The target was the RsbT co-antagonist protein RsbRD N-terminal domain-containing protein from Desulfarculaceae.

Target sequence: MTLKELLAKKKKAIVAGWMDSVIETYPEETAQFLRKKSDRMLNPVGAAIETETERLFDLILEGIDPEKATKFLDNIIRIRAIQDFRPAQALAFVFALKHVVRQVLGSDLAKGGHADELWDLDKEIDRLALISFEIYMAVREQIYQLKAKEVHSNAFMLLRRSGLLVEQEGASADEGESD

Starting binder sequence: MNELIKEAAKLLEIFKNSDNYAEAQFQAANMQIPLMMAILDDDSLTEEDKEELLKLYDEFGDVYPDLKKKYEEEKAQ

The two are predicted to dock like this:
């Protein structure tokens, strides 16, 4: 049985374990709600985690299409970037799939004969991590630009109210002279 | 006023006054996601709309500290 056949056979257990690894990065109060609230309207974060971990796992079995991988990862990583996770916490779940696979397949891997396939799987997971990093950084940069723009606008208004921002508005050619 | 701003402000008041502390915190944190996605992705929003939405985004993040303080005050009665 090939590694991909074993992965497909154990998909439910692997995806469930992978979802748990994402949910465990949240505070315990939030994790409890993410696990209990199945309604997409009441639990959009939990629904995204559930949907996209399954889609990403299927994509690994089919062969990673970078455009699909980016789209599926975007749905999780943008949320985590917006939730202000540090880079390592936002992205660690991608690497956690390596551990989840080994944990679920356990004795099936101990029989041997899958080392090259596992190496190839680990390289695919590393590619997903790199895509995730690019998504995370793009979103964080946009958020930082929004906040920086707000700080500059507030500083400009403060200077204007204090009279420190009295610039050369009247320095036009129409003013005949200066004293 | 933009319809998203109106709906978000309405939900913020509901969550700030909630007796269900854990549920309100969870839902307030959930609201931060669609607000920031609108700010980042919706090209129809004016700069003024984005500024107001960013304020609401920050206020939803503050619901947890505010409710915790309120709950502790009620418990002390």
């Amino acid at each position: 049985m090939t590694l991909k056949e074993l992965l497909a056979k154990k998909k439910k257990a692997i995806v469930a374990g992978w979802m748990d690894s994402v949910i465990e990065t949240y505070p315990e109060e939030t994790a409890q709600f993410l696990r209990k609230k199945s309604d997409r309207m009441l639990n959009p974060v939990g629904a995204a985690i559930e949907t996209e971990t399954e889609r990403l796992f299927d994509l690994i079995l089919e062969g990673i299409d970078p455009e699909k991988a980016t789209k599926f990862l975007d749905n999780i990583i943008r949320i985590r970037a917006i939730q202000d996770f540090r880079p390592a916490q936002a992205l660690a779940f991608v690497f956690a799939l390596k551990h989840v696979v080994r944990q679920v397949l356990g004795s099936d891997l101990a029989k041997g004969g899958h080392a090259d396939e596992l190496w190839d799987l680990d390289k695919e997971i590393d590619r997903l991590a790199l895509i995730s990093f690019e998504i995370y950084m793009a979103v964080r940069e946009q958020i930082y630009q929004l906040k920086a723009k707000e700080v500059h606008s507030n500083a400009f208004m403060l200077l204007r109210r204090s009279g420190l921002l009295v610039e050369q508005e009247g320095a036009s050619a129409d003013e005949g002279e200066s004293d | 006023m933009n319809e998203l701003i109106k709906e978000a402000a309405k939900l913020l008041e509901i969550f700030k006054n909630s007796d269900n502390y854990a549920e309100a915190q969870f839902q307030a944190a959930n609201m931060q996601i669609p607000l920031m996605m609108a700010i980042l992705d919706d090209d129809s929003l004016t700069e003024e709309d984005k500024e107001e939405l960013l304020k609401l985004y920050d206020e939803f993040g503050d619901v947890y500290p505010d409710l915790k303080k309120k709950y502790e005050e009620e418990k002390a009665q």

All structures and binding outcomes described here were computed, and none was measured.

Trial 1 introduced N30Q into helix 2 of the binder and was predicted to be beneficial. Asn30 had rested against the target's Pro44. Gln30 kept that contact, added target Asn43 and Val45, and hydrogen-bonded to the backbone of Leu42 and Val45. The extra methylene probably brought the amide within better reach of this stretch of main chain. The variant became the reference, the design on which further substitutions were made and judged.

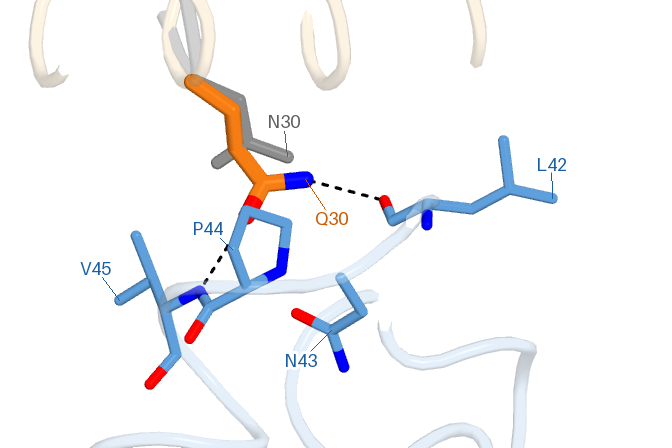
N30Q beside target Leu42, Asn43, Pro44 and Val45, with the old side chain in gray, the new one in orange and target residues in blue. In every panel, a dashed line is a polar contact in that particular model; the text follows the consensus of the predictions, so the two can differ.

Trial 2, I33V/P34I/K55R, ranked higher than the reference. In binder helix 2, the smaller Val33 retained target Ile79 and Gln83 while exchanging Ile82 for Val45, and Ile34 met target Pro44, where proline had made no lasting contact. Replacing proline may also have steadied the helix. Binder position 55, in helix 3, had no stable partner before or after, and Gln30 lost its hydrogen bond to target Leu42. No substitution could be credited alone, and all three were carried forward.

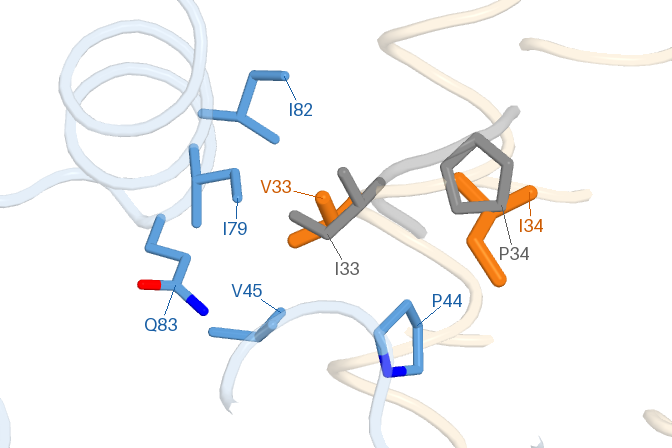
I33V/P34I with target Pro44, Val45, Ile79, Ile82 and Gln83.

In trial 3, the predicted effect of E23D/L40F was strongly negative. In the reference, these helix 2 positions lay against target Phe33 and Gln142, respectively. The variant could not be placed reliably on the target, so its contacts offered no explanation, although a shortened acid or a bulky ring could each have spoiled the fit.

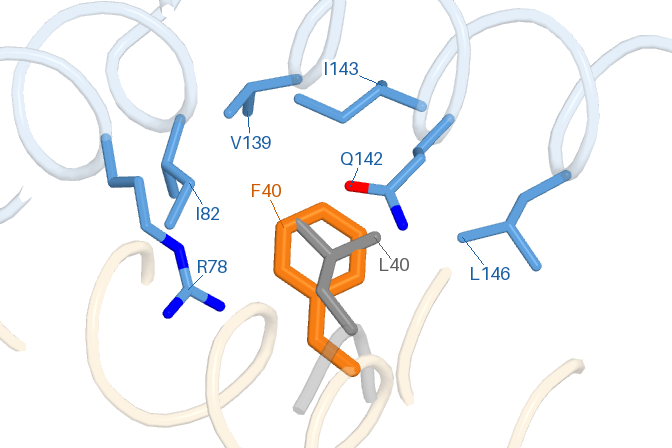
L40F amid target Arg78, Ile82, Val139, Gln142, Ile143 and Leu146.

Trial 4, F26Y, was expected to hurt greatly. The binder's Phe26, in helix 2, had nestled among target Thr30, Phe33 and Leu34, and with tyrosine no trustworthy binding arrangement emerged. Tyrosine adds only a hydroxyl, which suggested that this largely nonpolar site lacked either room or a hydrogen-bonding partner for it.

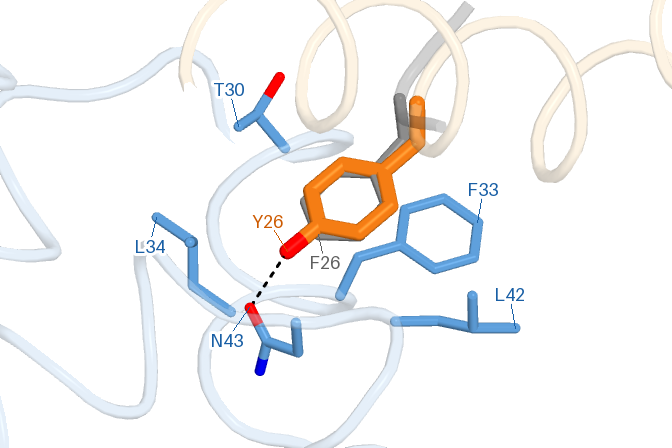
F26Y with target Thr30, Phe33, Leu34, Leu42 and Asn43.

Trial 5 combined F26M/Q30N and ranked far lower. Met26 touched the same target residues as phenylalanine had, while Asn30 lost target Val45 and bonded to the Leu42 backbone instead. The binder shifted, its Ala22 leaving target Phe33 and its Asp58 forming a salt bridge with target Lys147. Reversing the substitution from trial 1 probably contributed, as may the exchange of a flat ring for a flexible chain.

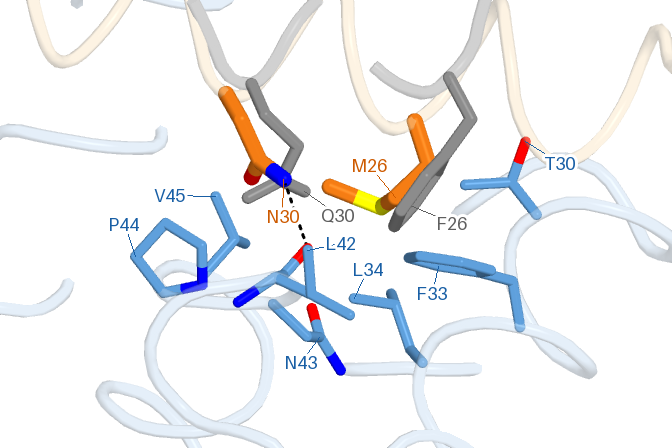
F26M/Q30N near target Thr30, Phe33, Leu34 and Leu42 through Val45.

Trial 6, Q30Y/V33Y/D58H, was predicted to be highly deleterious, and it yielded no dependable model of the complex. Tyrosine removed the Gln30 amide that had bonded to target Val45, and two large rings may have crowded the surface around target Pro44, Val45 and Ile79. Any benefit from removing the charge of Asp58, in binder helix 3 near target Glu150, could not be separated out.

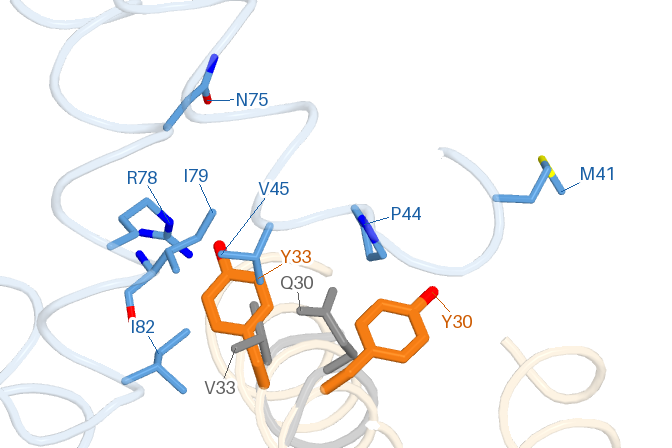
Q30Y/V33Y laid onto the reference pose, with target residues including Pro44, Val45, Arg78, Ile79 and Ile82.

Trial 7 made E23D alone, and its predicted effect was negative. Glu23 had lain against the ring of target Phe33, which the shorter Asp23 only grazed, and binder Met36 lost contact with target Leu146. Because the charge was unchanged, side-chain length was the likely issue. The loss was smaller than in trial 3, suggesting that L40F had added harm there.

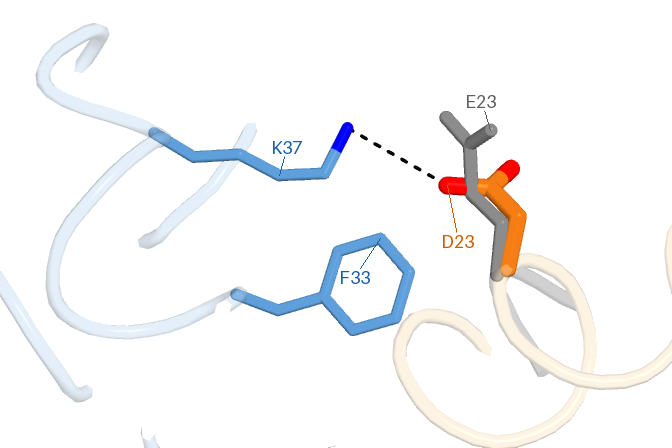
E23D beside target Phe33 and Lys37.

Trial 8, L54M/P65A, was expected to help relative to the reference, still the design from trial 2. In helix 3, Leu54 had touched target Leu146 and Glu150, whereas Met54 touched only Glu150 in this model. Position 65 made no steady contact with either side chain, but binder Tyr71 gained one with target Glu29. These contacts did not clearly explain the gain, though alanine generally suits a helix better than proline. Both substitutions were kept.

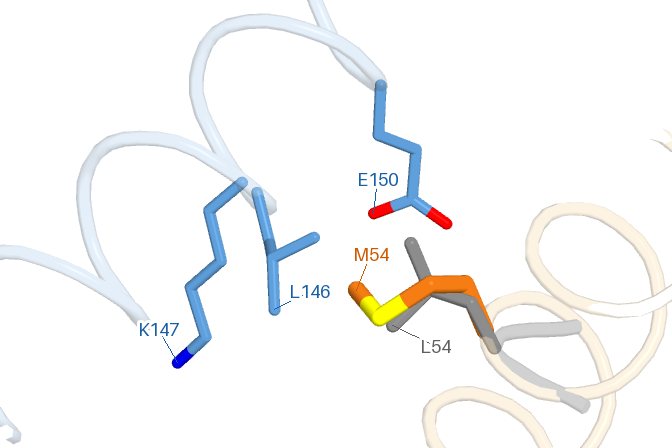
L54M with target Leu146, Lys147 and Glu150.

Trial 9, M37L, ranked higher and became the new reference. At this helix 2 position, both side chains sat against target Arg78 and Ile82, so no new partner accounted for the result. Leucine, branched and less flexible, may have filled the same space at a smaller cost in conformational freedom.

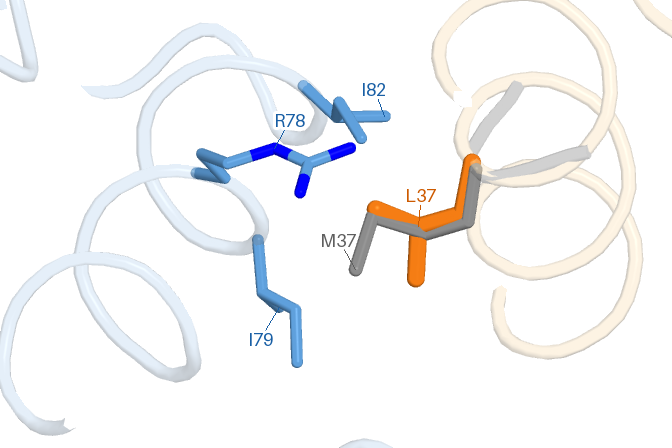
M37L with target Arg78, Ile79 and Ile82.

Trial 10, Y57F/K68R, was predicted to be neutral. In helix 3, Tyr57 had only brushed target Ile82 and Lys147, while Phe57 settled against Ile82. Arg68 formed a salt bridge with target Glu29, where lysine had lacked a stable partner. Binder Ala22, however, lost target Phe33, possibly offsetting these gains. The pair was not adopted.

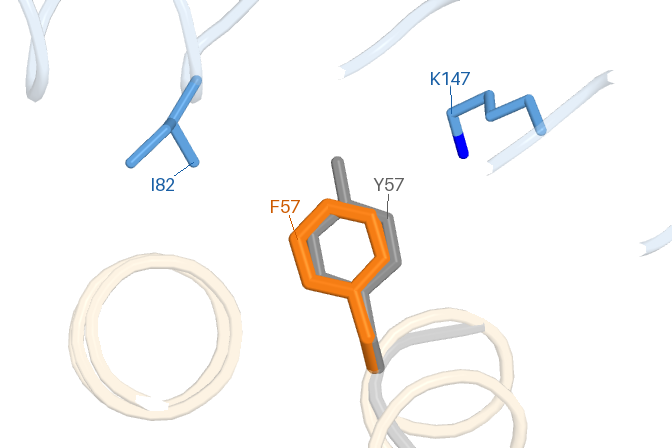
Y57F beside target Ile82 and Lys147.

For trial 11, M54R/Y57M, the predicted effect was large and negative. In the current reference, Met54 lay across target Leu146, Lys147 and Glu150. Arg54 merely skimmed Leu146, and Met57 held no lasting contact. Binder Val33 and Met36 also lost target Val45 and Ile143, respectively. Despite the nearby glutamate, position 54 seemed better served by nonpolar packing than by positive charge, although neither substitution was tested alone.

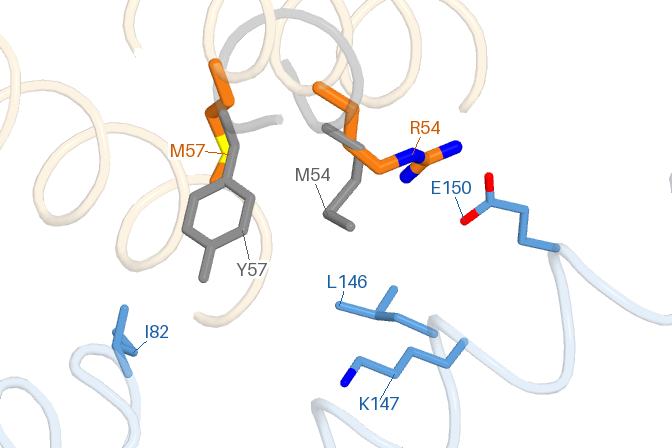
M54R/Y57M with target Ile82, Leu146, Lys147 and Glu150.

Trial 12 placed E23R/Q27M/M36F in helix 2 and ranked lower. Arg23 kept target Phe33, Met27 pressed against target Leu42 where glutamine had scarcely reached, and Phe36 added target Leu146 to Ile82 and Ile143. Meanwhile, binder Met54 lost target Glu150. The larger ring may have disturbed neighboring packing, but the contacts did not identify a cause.

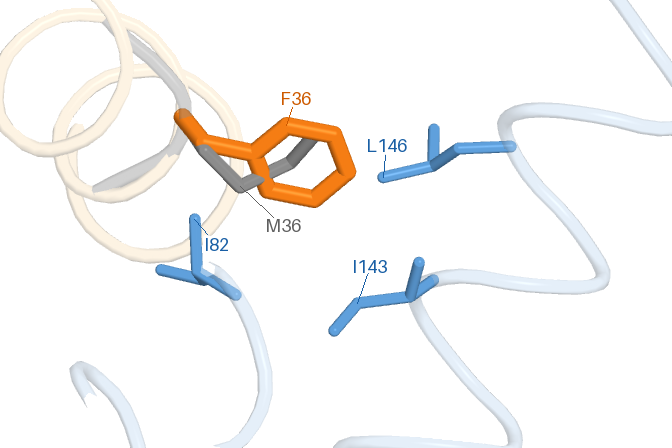
M36F among target Ile82, Ile143 and Leu146.

Trial 13, E51A, was expected to make little difference. Glu51, in helix 3, had made only glancing contact with target Ser153, and alanine had no steady partner. The position appeared peripheral, and the reference was retained.

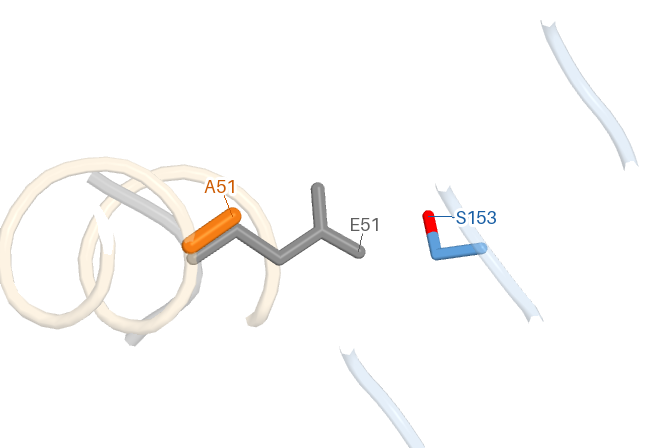
E51A near target Ser153.

Trial 14, Y57F/K68R/E73A, ranked about level with the reference and was not kept. Phe57 again met target Ile82, and Arg68 again paired with target Glu29, while position 73 in helix 3 remained without a stable contact. The salt bridge may have been worth little because water competes well for surface charges.

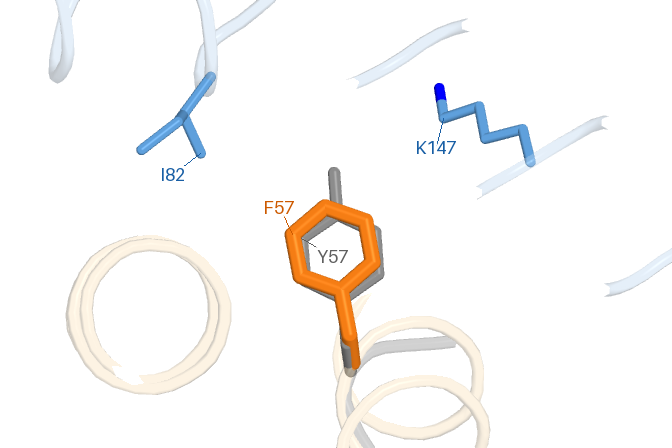
Y57F with target Ile82 and Lys147.

Trial 16, L11R/E51A/E73A, came after trial 15, F26L, which was predicted to be strongly deleterious and is taken first. Leu26 retained target Thr30 and Phe33 but lost Leu34 and Asn43, and binder Ala22 also parted from target Phe33. A new hydrogen bond from binder Gln30 to target Asn43 and a salt bridge from binder Lys75 to target Glu29 did not compensate. With the tyrosine and methionine variants, this suggested that the site favored phenylalanine's size and shape as well as its nonpolar character.

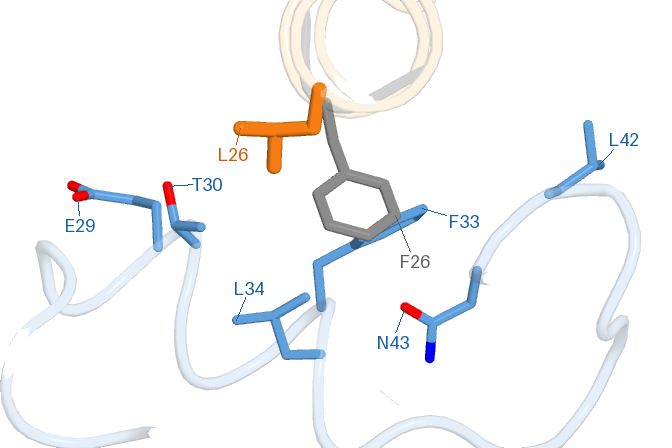
F26L with target Glu29, Thr30, Phe33, Leu34, Leu42 and Asn43.

In trial 16, the predicted effect of L11R/E51A/E73A was neutral. Leu11, in helix 1, had no steady target partner, and arginine only grazed target Met41. Neither alanine engaged the target, consistent with trials 13 and 14. These substitutions were not carried forward.

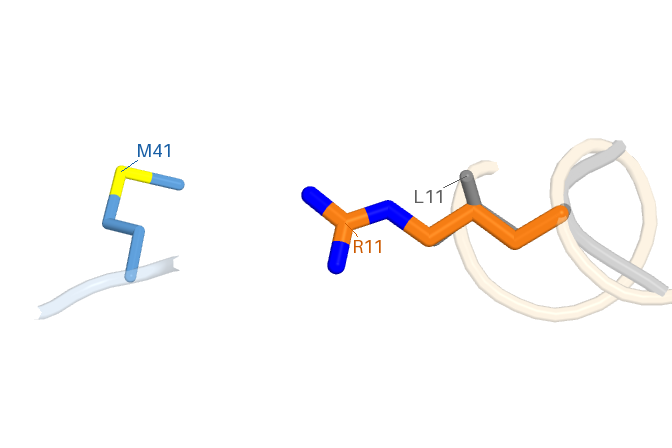
L11R near target Met41.

The best design overall was the one from trial 9, carrying N30Q/I33V/P34I/M37L/L54M/K55R/P65A. It ranked far higher than the starting design, and its interface was predicted with confidence.

Final binder sequence: MNELIKEAAKLLEIFKNSDNYAEAQFQAAQMQVILMLAILDDDSLTEEDKEELMRLYDEFGDVYADLKKKYEEEKAQ

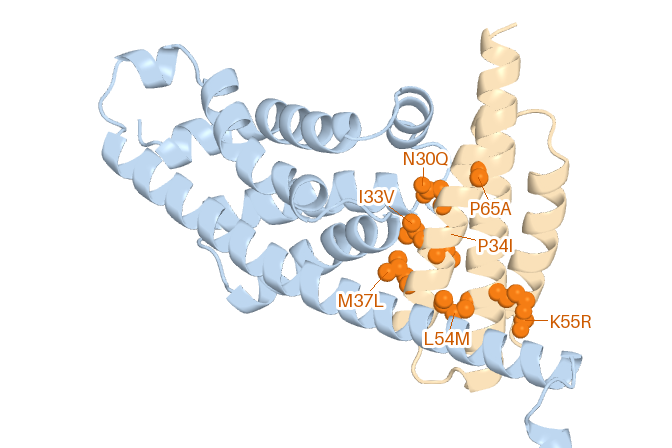
The whole final complex, with the target in pale blue, the binder in pale orange and side chains that differ from the start as orange spheres.

The predictions favored a largely nonpolar face on binder helix 2. At one end, Phe26 fitted against target Thr30, Phe33, Leu34 and Asn43, supported by Ala22 and the long side chain of Glu23 on target Phe33. Gln30 supplied an amide that reached the backbone of target Val45. Moderately sized aliphatic residues followed: binder Val33, Ile34, Met36, Leu37, Ile39 and Leu40 covered target Pro44, Val45 and the helical surface around Ile79, Ile82, Gln142, Ile143 and Leu146. From helix 3, Met54 added packing against target Leu146, Lys147 and Glu150. Salt bridges joined binder Asp41 to target Arg78 and binder Glu47 to target Lys149, though their importance went untested.

The predictions disfavored replacing binder Phe26 or shortening the side chains at positions 23 and 30. Less certainly, because the substitutions came in groups, they favored removing helical prolines and avoiding aromatic rings at binder positions 30, 33, 36 and 40 or arginine at 54. They tolerated the changes tried at binder positions 11, 51, 68 and 73, and they appeared to reward a close central fit more than extra salt bridges at the edge.